# A nanobody against a Xanthomonadales RES domain-containing protein

The surface covered by this nanobody, on a RES domain-containing protein from Xanthomonadales, consisted mostly of loops, with a few helix and strand residues, and mixed aromatic, aliphatic and charged side chains. All structures and binding outcomes here were computed, and none was checked by experiment.

Target sequence: MCWPPTRIAFWRPRSANTVRKRMPAGKPWVSKPPAMRPLAVGPIYWHVYHADYPPLSANPFSKARLALVDPEGGKKSPFGMFYLASDFAGALWEVVLRYVEPDDARNVRVDIATLAGMRAVRLRLRRDGAPVLELGQPGLRMLFAADSPESVAVASLIAEPDHHKTHTEAARLREDLIRVGVGDMPVLAWPSRQHNPSTVYLAYAPPMAADWWELVDEPQPLDTPAGHALIRAELERCGFHWVPLETNATPPPEEP

Starting nanobody: QVQLVESGGGLVQSGDSLRLSCTASGRSFSGLDMGWYRQAPGKRRELVADILWYGSTEYADSVKGRFTISRDNTKDTVYLQMNSLKPEDTAVYYCNAAHELVPLEYWGKGTQVTVSS

A model of the two together, with the target as the first chain:
Amino acid sequence: MCWPPTRIAFWRPRSANTVRKRMPAGKPWVSKPPAMRPLAVGPIYWHVYHADYPPLSANPFSKARLALVDPEGGKKSPFGMFYLASDFAGALWEVVLRYVEPDDARNVRVDIATLAGMRAVRLRLRRDGAPVLELGQPGLRMLFAADSPESVAVASLIAEPDHHKTHTEAARLREDLIRVGVGDMPVLAWPSRQHNPSTVYLAYAPPMAADWWELVDEPQPLDTPAGHALIRAELERCGFHWVPLETNATPPPEEP
Amino acid sequence: QVQLVESGGGLVQSGDSLRLSCTASGRSFSGLDMGWYRQAPGKRRELVADILWYGSTEYADSVKGRFTISRDNTKDTVYLQMNSLKPEDTAVYYCNAAHELVPLEYWGKGTQVTVSS
Repeated sequence: MCWPPTRIAFWRPRSANTVRKRMPAGKPWVSKPPAMRPLAVGPIYWHVYHADYPPLSANPFSKARLALVDPEGGKKSPFGMFYLASDFAGALWEVVLRYVEPDDARNVRVDIATLAGMRAVRLRLRRDGAPVLELGQPGLRMLFAADSPESVAVASLIAEPDHHKTHTEAARLREDLIRVGVGDMPVLAWPSRQHNPSTVYLAYAPPMAADWWELVDEPQPLDTPAGHALIRAELERCGFHWVPLETNATPPPEEP
Repeated sequence: QVQLVESGGGLVQSGDSLRLSCTASGRSFSGLDMGWYRQAPGKRRELVADILWYGSTEYADSVKGRFTISRDNTKDTVYLQMNSLKPEDTAVYYCNAAHELVPLEYWGKGTQVTVSS
């Protein structure tokens, strides 16, 4: 029996690996102004922020998925990124739970120091919604045929764990939109990598502004006993058990 | 009170190495992206290197292969190992911490690095 090279014997499925590119070189995101649906007015959108900033502040320092970073490699983008989730679970998993790793007993350790100053707020659009470019299915069909190499590349982009690798494509998207006469960045929408049933929205500022949003309720602090109880409830809903960090005197799990 | 304190700057000769450290206090930084920026006189502040909270790194083209960023979350510390230093690397080096999703940013006061010919 011939001994084949190890990478041949252990290789990943060809079809998945051969089409996991971001976007094919030379292929634009759009070749004409895309037909886009408005961001829905009636739903509640969830946003997490830090108490040192106003709740509707966009983040010009973001290096998260599809951020428009400073093209000169500086510190502050000319755009602010404003991330929203379709529900509370999405907001929690995207912002404060993304680094947790369960052990074999499904215990998780959330470092409560990372919650300091964090607040969740419920938002409703005040007026007609801005256009949404849908990067998940089925809406992605407005840009690319289903199962096309381009659709697979976008699926790979929204699943990419290293956000640095998404920034070049975000910049290309902006350039392609400008080329076809769309001057304002649309809201982007995609399924959350951190909590798959949730949708993530990214609004760029500009054009996003604080007057787009109505706060539905008082913000919910995440660093209080009540906030911890909400986070524990979400973890338990997922079958995880919040246990204390050994060195930080993390509150013990609540007994049933 | 959240603070970032840089150390390890100084005067060195071309070709030397330096190791910068930035220690955070007042909160855990394990969930924050961290980075080093520099500003030479009359120049704009520019990214040198960053390290995202999950360990992904990025470098300015001018320092690739010479500088290495790393972090130790148990000490709330980020490091910049600077090898093969050039006079062009002379600048004030600033530590930065920022949340990728939530508007939240901290800067250190900076540490001077001077590389003589």

Numbering runs sequentially along each chain and follows no antibody scheme. Each trial was built on the current lead, the best design up to that point, and compared with it.

## CDR3 and CDR2 around target Arg98 and Tyr99

In the first trial, E100N/Y106S gave a binder predicted to be looser than the starting design. Binder Glu100 had formed a salt bridge with target Arg98, a hydrogen bond to His163 and backbone hydrogen bonds to Asn59 and Ser62. The shorter, neutral asparagine only grazed the last two, and the pose shifted. Binder Tyr106 had made little contact, so losing the glutamate was the likelier cause, though the substitutions were not separated.

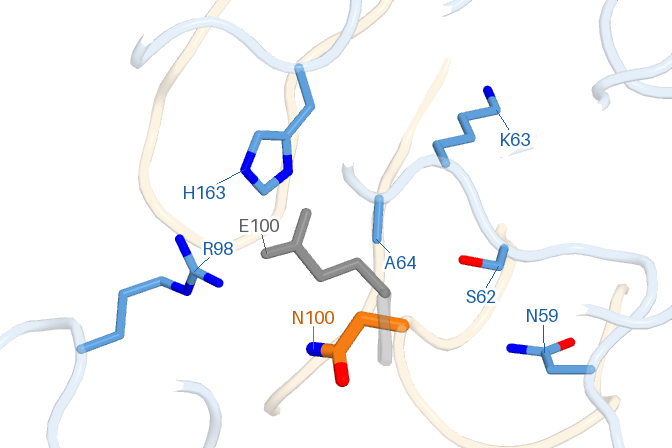
E100N, with the old side chain in gray, the new one in orange and target residues, including Asn59, Ser62, Arg98 and His163, in blue. In every panel, a dashed line is a polar contact in that particular model; the text counts only contacts that most of the models share.

Predicted affinity improved with Y54L/L101F, which became the current lead. Binder Phe101 kept the leucine's contacts with target Ala64, Tyr83 and Val95, reached Arg98 and gained a backbone hydrogen bond to Asn59. Binder Leu54 gave up the tyrosine's hydrogen bonds to the target backbone at Pro161 and His163 and lay against Tyr99 instead. Fuller nonpolar packing at either site could have supplied the gain.

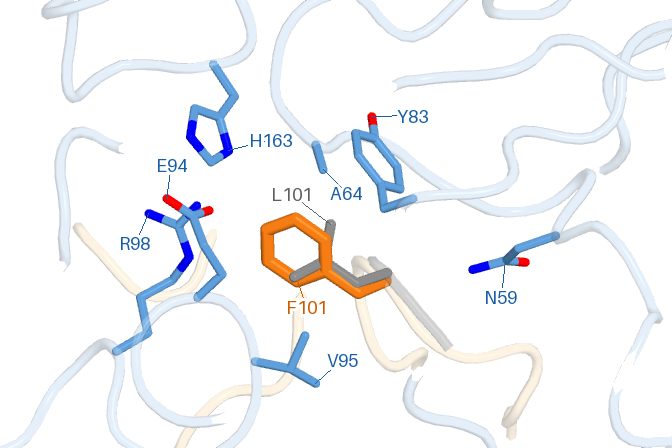
L101F among target Asn59, Ala64, Tyr83, Val95 and Arg98.

The next trial evaluated N96H/E100R, and the result was modelled as a looser binder than the current lead. Binder Arg100 still hydrogen-bonded to target His163 but brought a positive charge close to Arg98. Binder His96 lost the asparagine's hydrogen bond to target Lys75, and the salt bridge from binder Glu105 to that lysine also disappeared. Repulsion and lost polar contacts may both have contributed.

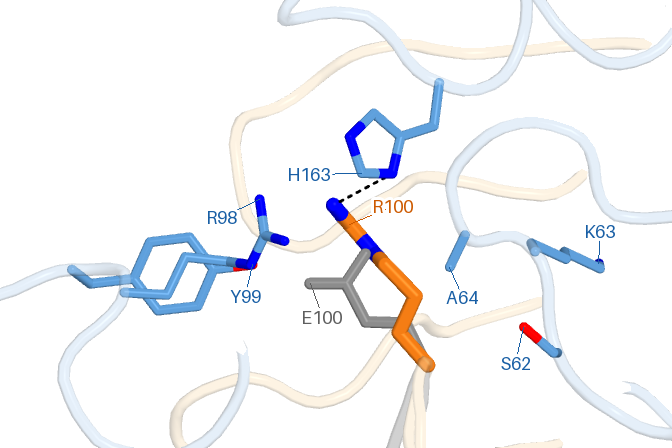
E100R beside target Ser62, Arg98, Tyr99 and His163.

## CDR2 along target Pro161 to His164, and CDR3 near Phe61

The binder bearing E58S/E105M underperformed the current lead in the predictions. Binder Ser58 stayed against target His164, and binder Met105 against target Phe61, as the glutamates had. Methionine could not keep the salt bridge to target Lys75, however, and that lysine also lost its contacts with binder Tyr37 and Asn96, which suggested that an acid at position 105 helped hold it in place.

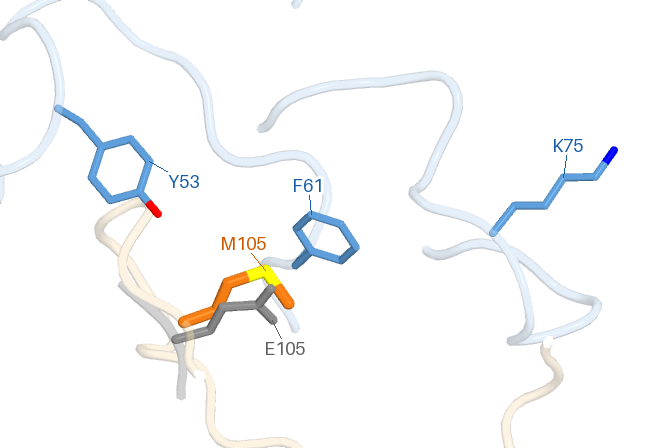
E105M with target Tyr53, Phe61 and Lys75.

The S30A/E58Y variant showed poorer predicted binding. Binder residue 30 still only brushed target Thr114, and residue 58 still rested on target His164, so the local contacts did not explain the result. Farther away, binder Glu100 lost its hydrogen bond to target Tyr99, and binder Phe101 its backbone bond to target Asn59.

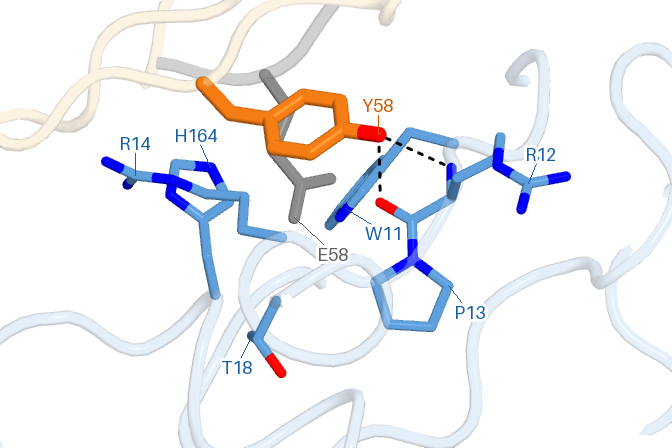
E58Y near target Trp11, Arg14, Thr18 and His164.

S56Y/E58K was computed to be favorable for binding, and both substitutions were carried forward. Binder Ser56 had hydrogen-bonded to target Asp162 and His164, whereas the tyrosine lay against Pro161 and Asp162. Binder Lys58 kept the contact with target His164 despite the reversed charge. Aromatic rings often sit well on proline, a plausible source of the gain, but the lysine's share remained unknown.

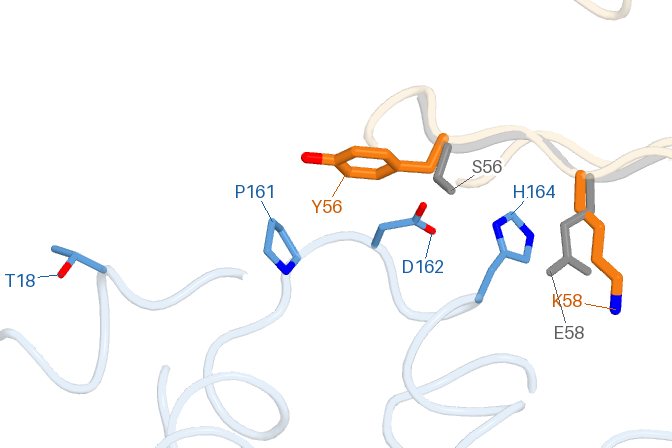
S56Y/E58K with target Thr18, Pro161, Asp162 and His164.

With L52G, the binder was expected to be looser than the current lead. Binder Leu52 had nestled against target Lys63 and His164. Glycine made no lasting contact, and nearby binder Asp50 also lost its packing against that lysine. This lone substitution showed that the leucine mattered, probably by filling the space between the lysine's aliphatic stem and the histidine ring.

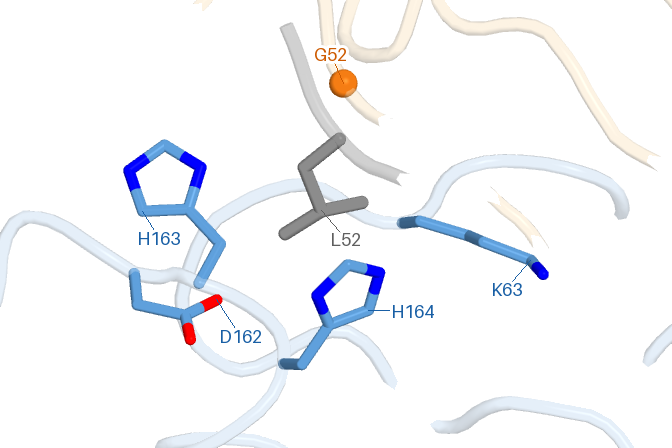
L52G facing target Lys63, Asp162, His163 and His164.

Predicted affinity was compromised by Y56I/P103I. Binder Ile56 touched target Asp162 but no longer Pro161. Binder Ile103 kept the proline's contacts with target Tyr53 and Asn59 and added Phe61. The added contact was evidently not enough, perhaps because CDR2 had lost a ring or because CDR3 had lost the backbone restraint of proline.

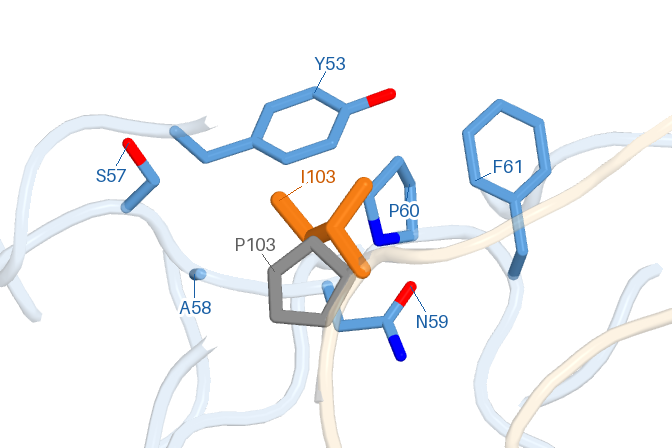
P103I beside target Tyr53, Asn59 and Phe61.

## CDR3 against target His50, Tyr53 and Asn59

V102I produced what was modelled as a tighter binder, and it became the current lead. Binder Val102 had contacted target Val48, Tyr49 and Met118. Isoleucine contacted His50, Tyr53 and Met118 and kept the backbone hydrogen bond to Asn59. Its extra carbon appeared to suit those rings while preserving the branched shape. Elsewhere, binder Arg27 gained a salt bridge with target Asp52, while binder Leu104 left target His50 and binder Glu100 lost its bond to target His163.

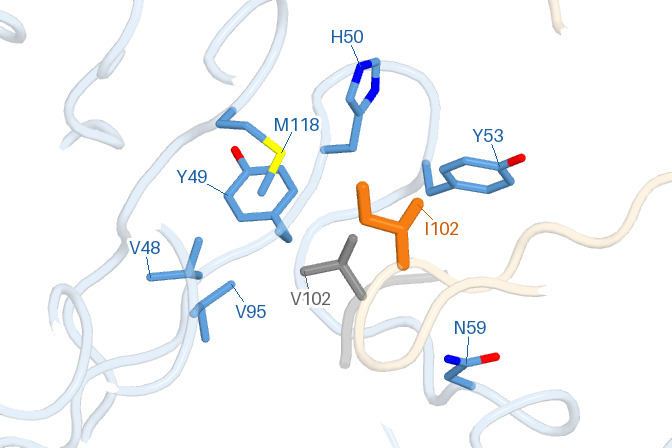
V102I among target Val48, Tyr49, His50, Tyr53 and Met118.

The binder carrying A98V/P103E was predicted to underperform the current lead. Binder Val98 made fuller contact with target Phe61 than alanine had, and binder Glu103 added a hydrogen bond to target Ser57 while retaining the proline's partners. The pose shifted, however: binder His99 and Glu100 lost their backbone hydrogen bonds to target Asn59, and the salt bridge from binder Arg27 broke. The local gains may have come at the expense of the loop's overall fit.

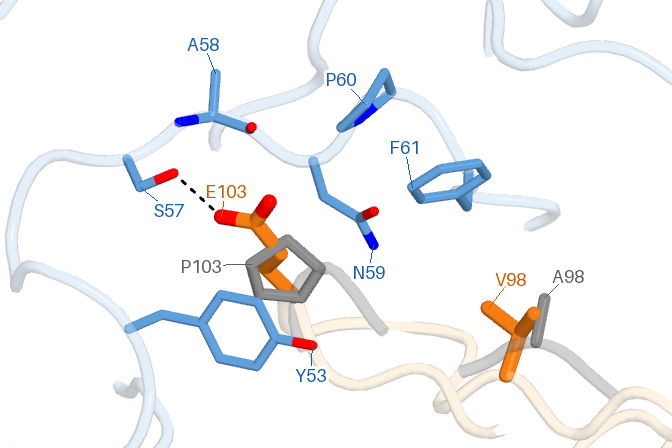
A98V/P103E with target Tyr53, Ser57, Asn59 and Phe61.

## CDR1 and CDR2 near target Thr114, Tyr99 and Asp162

The F29Y variant showed essentially unchanged predicted binding and was not kept. Either ring at binder position 29 only skimmed target His50 and Thr114, and the added hydroxyl found no steady partner on the target.

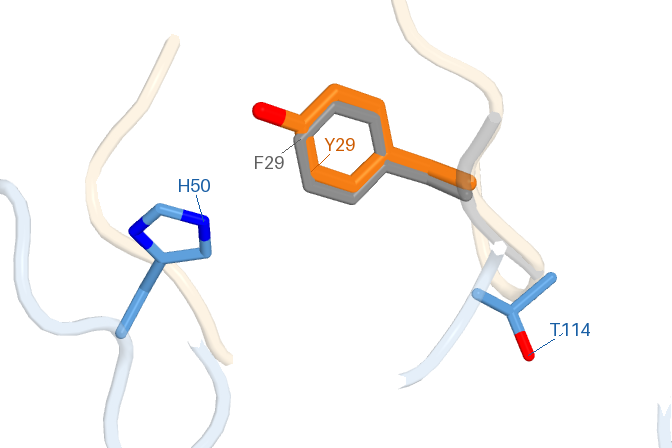
F29Y near target His50 and Thr114.

G31I/Y56H was computed to be strongly unfavorable for binding. Binder Ile31 pressed against target Tyr99 and Thr114, where glycine had hardly reached, and binder His56 kept the tyrosine's contacts with target Pro161 and Asp162. Binder Glu100 lost its hydrogen bond to target Tyr99, and binder Leu52 its contact with target His163. Bulk at position 31 may have disturbed the neighboring loops, but the contacts did not clearly account for so large a drop.

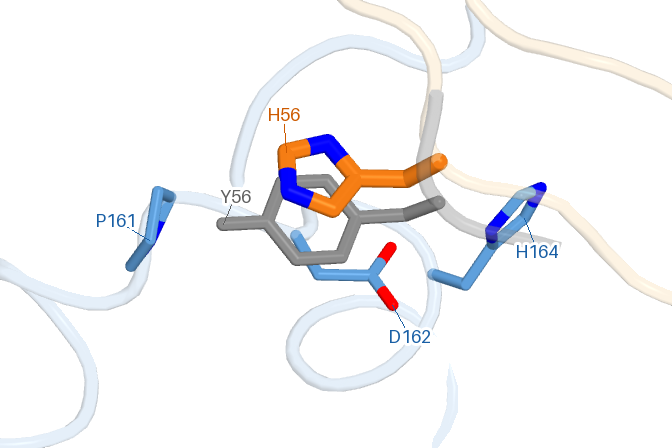
Y56H beside target Pro161, Asp162 and His164.

S30G left the binder about on par with the current lead in the predictions, and the serine stayed. Binder Ser30 had only glancing contact with target Tyr99 and Thr114, and glycine still grazed the latter, so there was apparently little to lose.

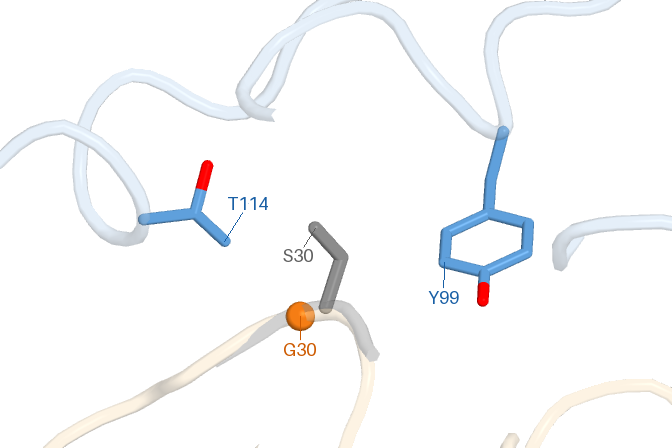
S30G near target Tyr99 and Thr114.

Predicted affinity was severely compromised by L52G/L54Y. Removing the binder's Leu52 side chain erased its contacts with target Lys63, His163 and His164. The restored binder Tyr54 lay on target Tyr99, as leucine had, without recovering its original hydrogen bonds. The pose shifted, and binder Arg27 lost its salt bridge. L52G had already hurt on its own, but in an earlier lead, so the larger loss could not be assigned to the tyrosine.

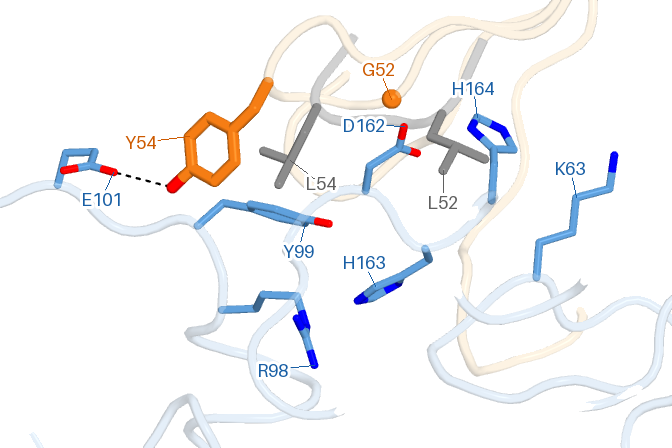
L52G/L54Y with target Lys63, Tyr99, His163 and His164.

## The CDR3 tip and the CDR2 contact at target Pro161

F101M yielded a binder modelled as looser than the current lead. Binder Met101 still reached target Tyr83 and Val95 but lost Ala64 and Arg98, and neighboring binder Ile102 came away from target Tyr53. A slender, flexible side chain seemed to fill this site less well than a broad ring, consistent with the earlier gain when phenylalanine replaced leucine.

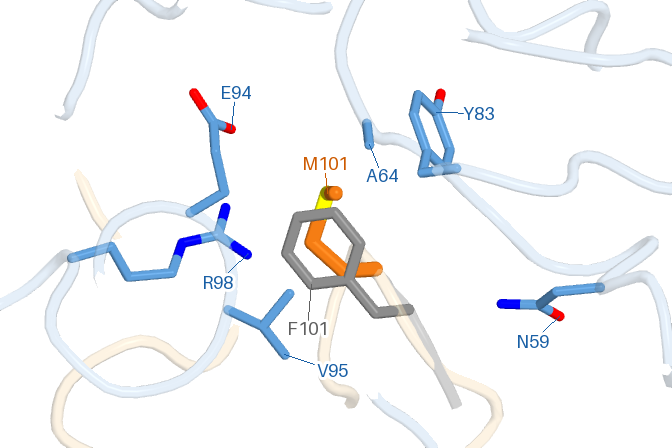
F101M among target Ala64, Tyr83, Val95 and Arg98.

The binder bearing Y56L/P103G fell far short of the current lead in predicted binding. It could not be placed reliably on the target, so no new contacts could be read. The substitutions removed the binder's ring from target Pro161 and Asp162 and its proline from target Tyr53 and Asn59. Glycine may also have left CDR3 too flexible.

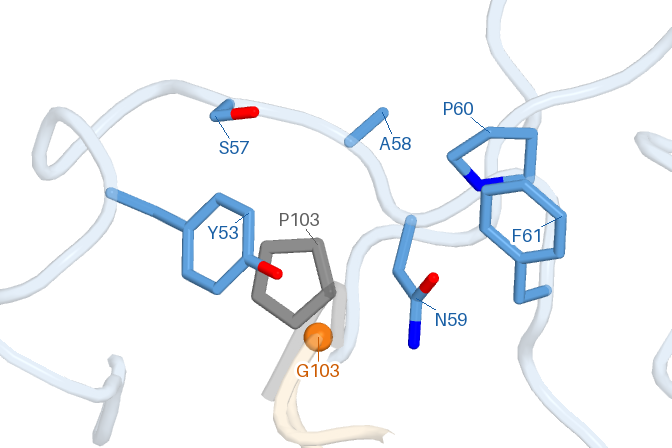
P103G with target Tyr53, Ser57, Asn59 and Phe61.

The Y56N/P103A variant showed much poorer predicted binding. Binder Asn56 kept target Asp162 but lost Pro161, while binder Ala103 still met target Tyr53 and Asn59. Binder Leu52 parted from target Lys63, binder Ile102 from target Tyr53, and binder Arg27 from target Asp52. Every replacement of binder Tyr56 or Pro103 had fared worse, but always alongside another substitution, so their separate contributions stayed unresolved.

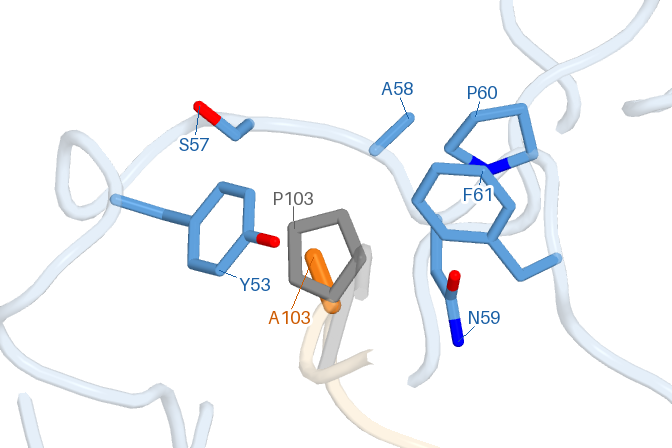
P103A beside target Tyr53, Ala58, Asn59 and Pro60.

## The interface as a whole

The best design carried Y54L/S56Y/E58K/L101F/V102I. It was predicted to bind far better than the starting nanobody, with a confidently modelled interface.

Final nanobody: QVQLVESGGGLVQSGDSLRLSCTASGRSFSGLDMGWYRQAPGKRRELVADILWLGYTKYADSVKGRFTISRDNTKDTVYLQMNSLKPEDTAVYYCNAAHEFIPLEYWGKGTQVTVSS

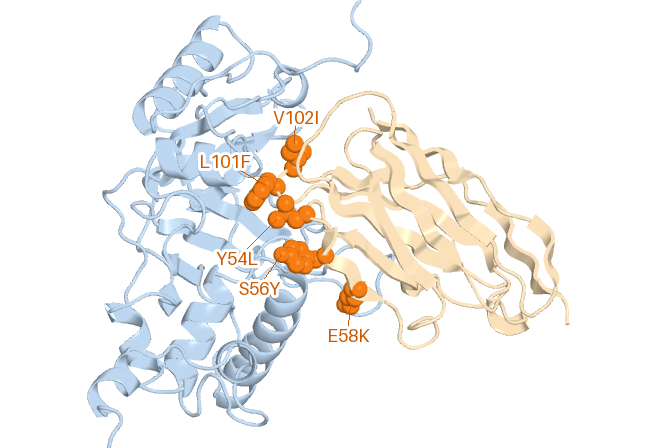
The final complex, with the target in pale blue, the binder in pale orange and the side chains that differ from the start as orange spheres.

The predictions favored a CDR3 with a hydrophobic tip, held by backbone hydrogen bonds to target Asn59 and Ser62. Single substitutions supported an aromatic ring at binder position 101, against target Ala64, Tyr83, Val95 and Arg98, and isoleucine at 102, against target His50, Tyr53 and Met118. In CDR2, they supported keeping leucine at 52, against target Lys63 and His164.

Paired substitutions gave less certain support to binder glutamates at 100 and 105, near target Arg98 and Lys75 respectively, to proline at 103 and to tyrosine at 56. Binder Leu54 and Lys58 arrived in improving pairs but were never tested alone, and positions 29 and 30 each tolerated a small change without benefit.

The predictions disfavored glycine at binder position 52 and methionine at 101. More tentatively, they argued against a positive charge at 100, bulk at 31, and side-chain contacts gained at the cost of the CDR3 backbone's hydrogen bonds to the target.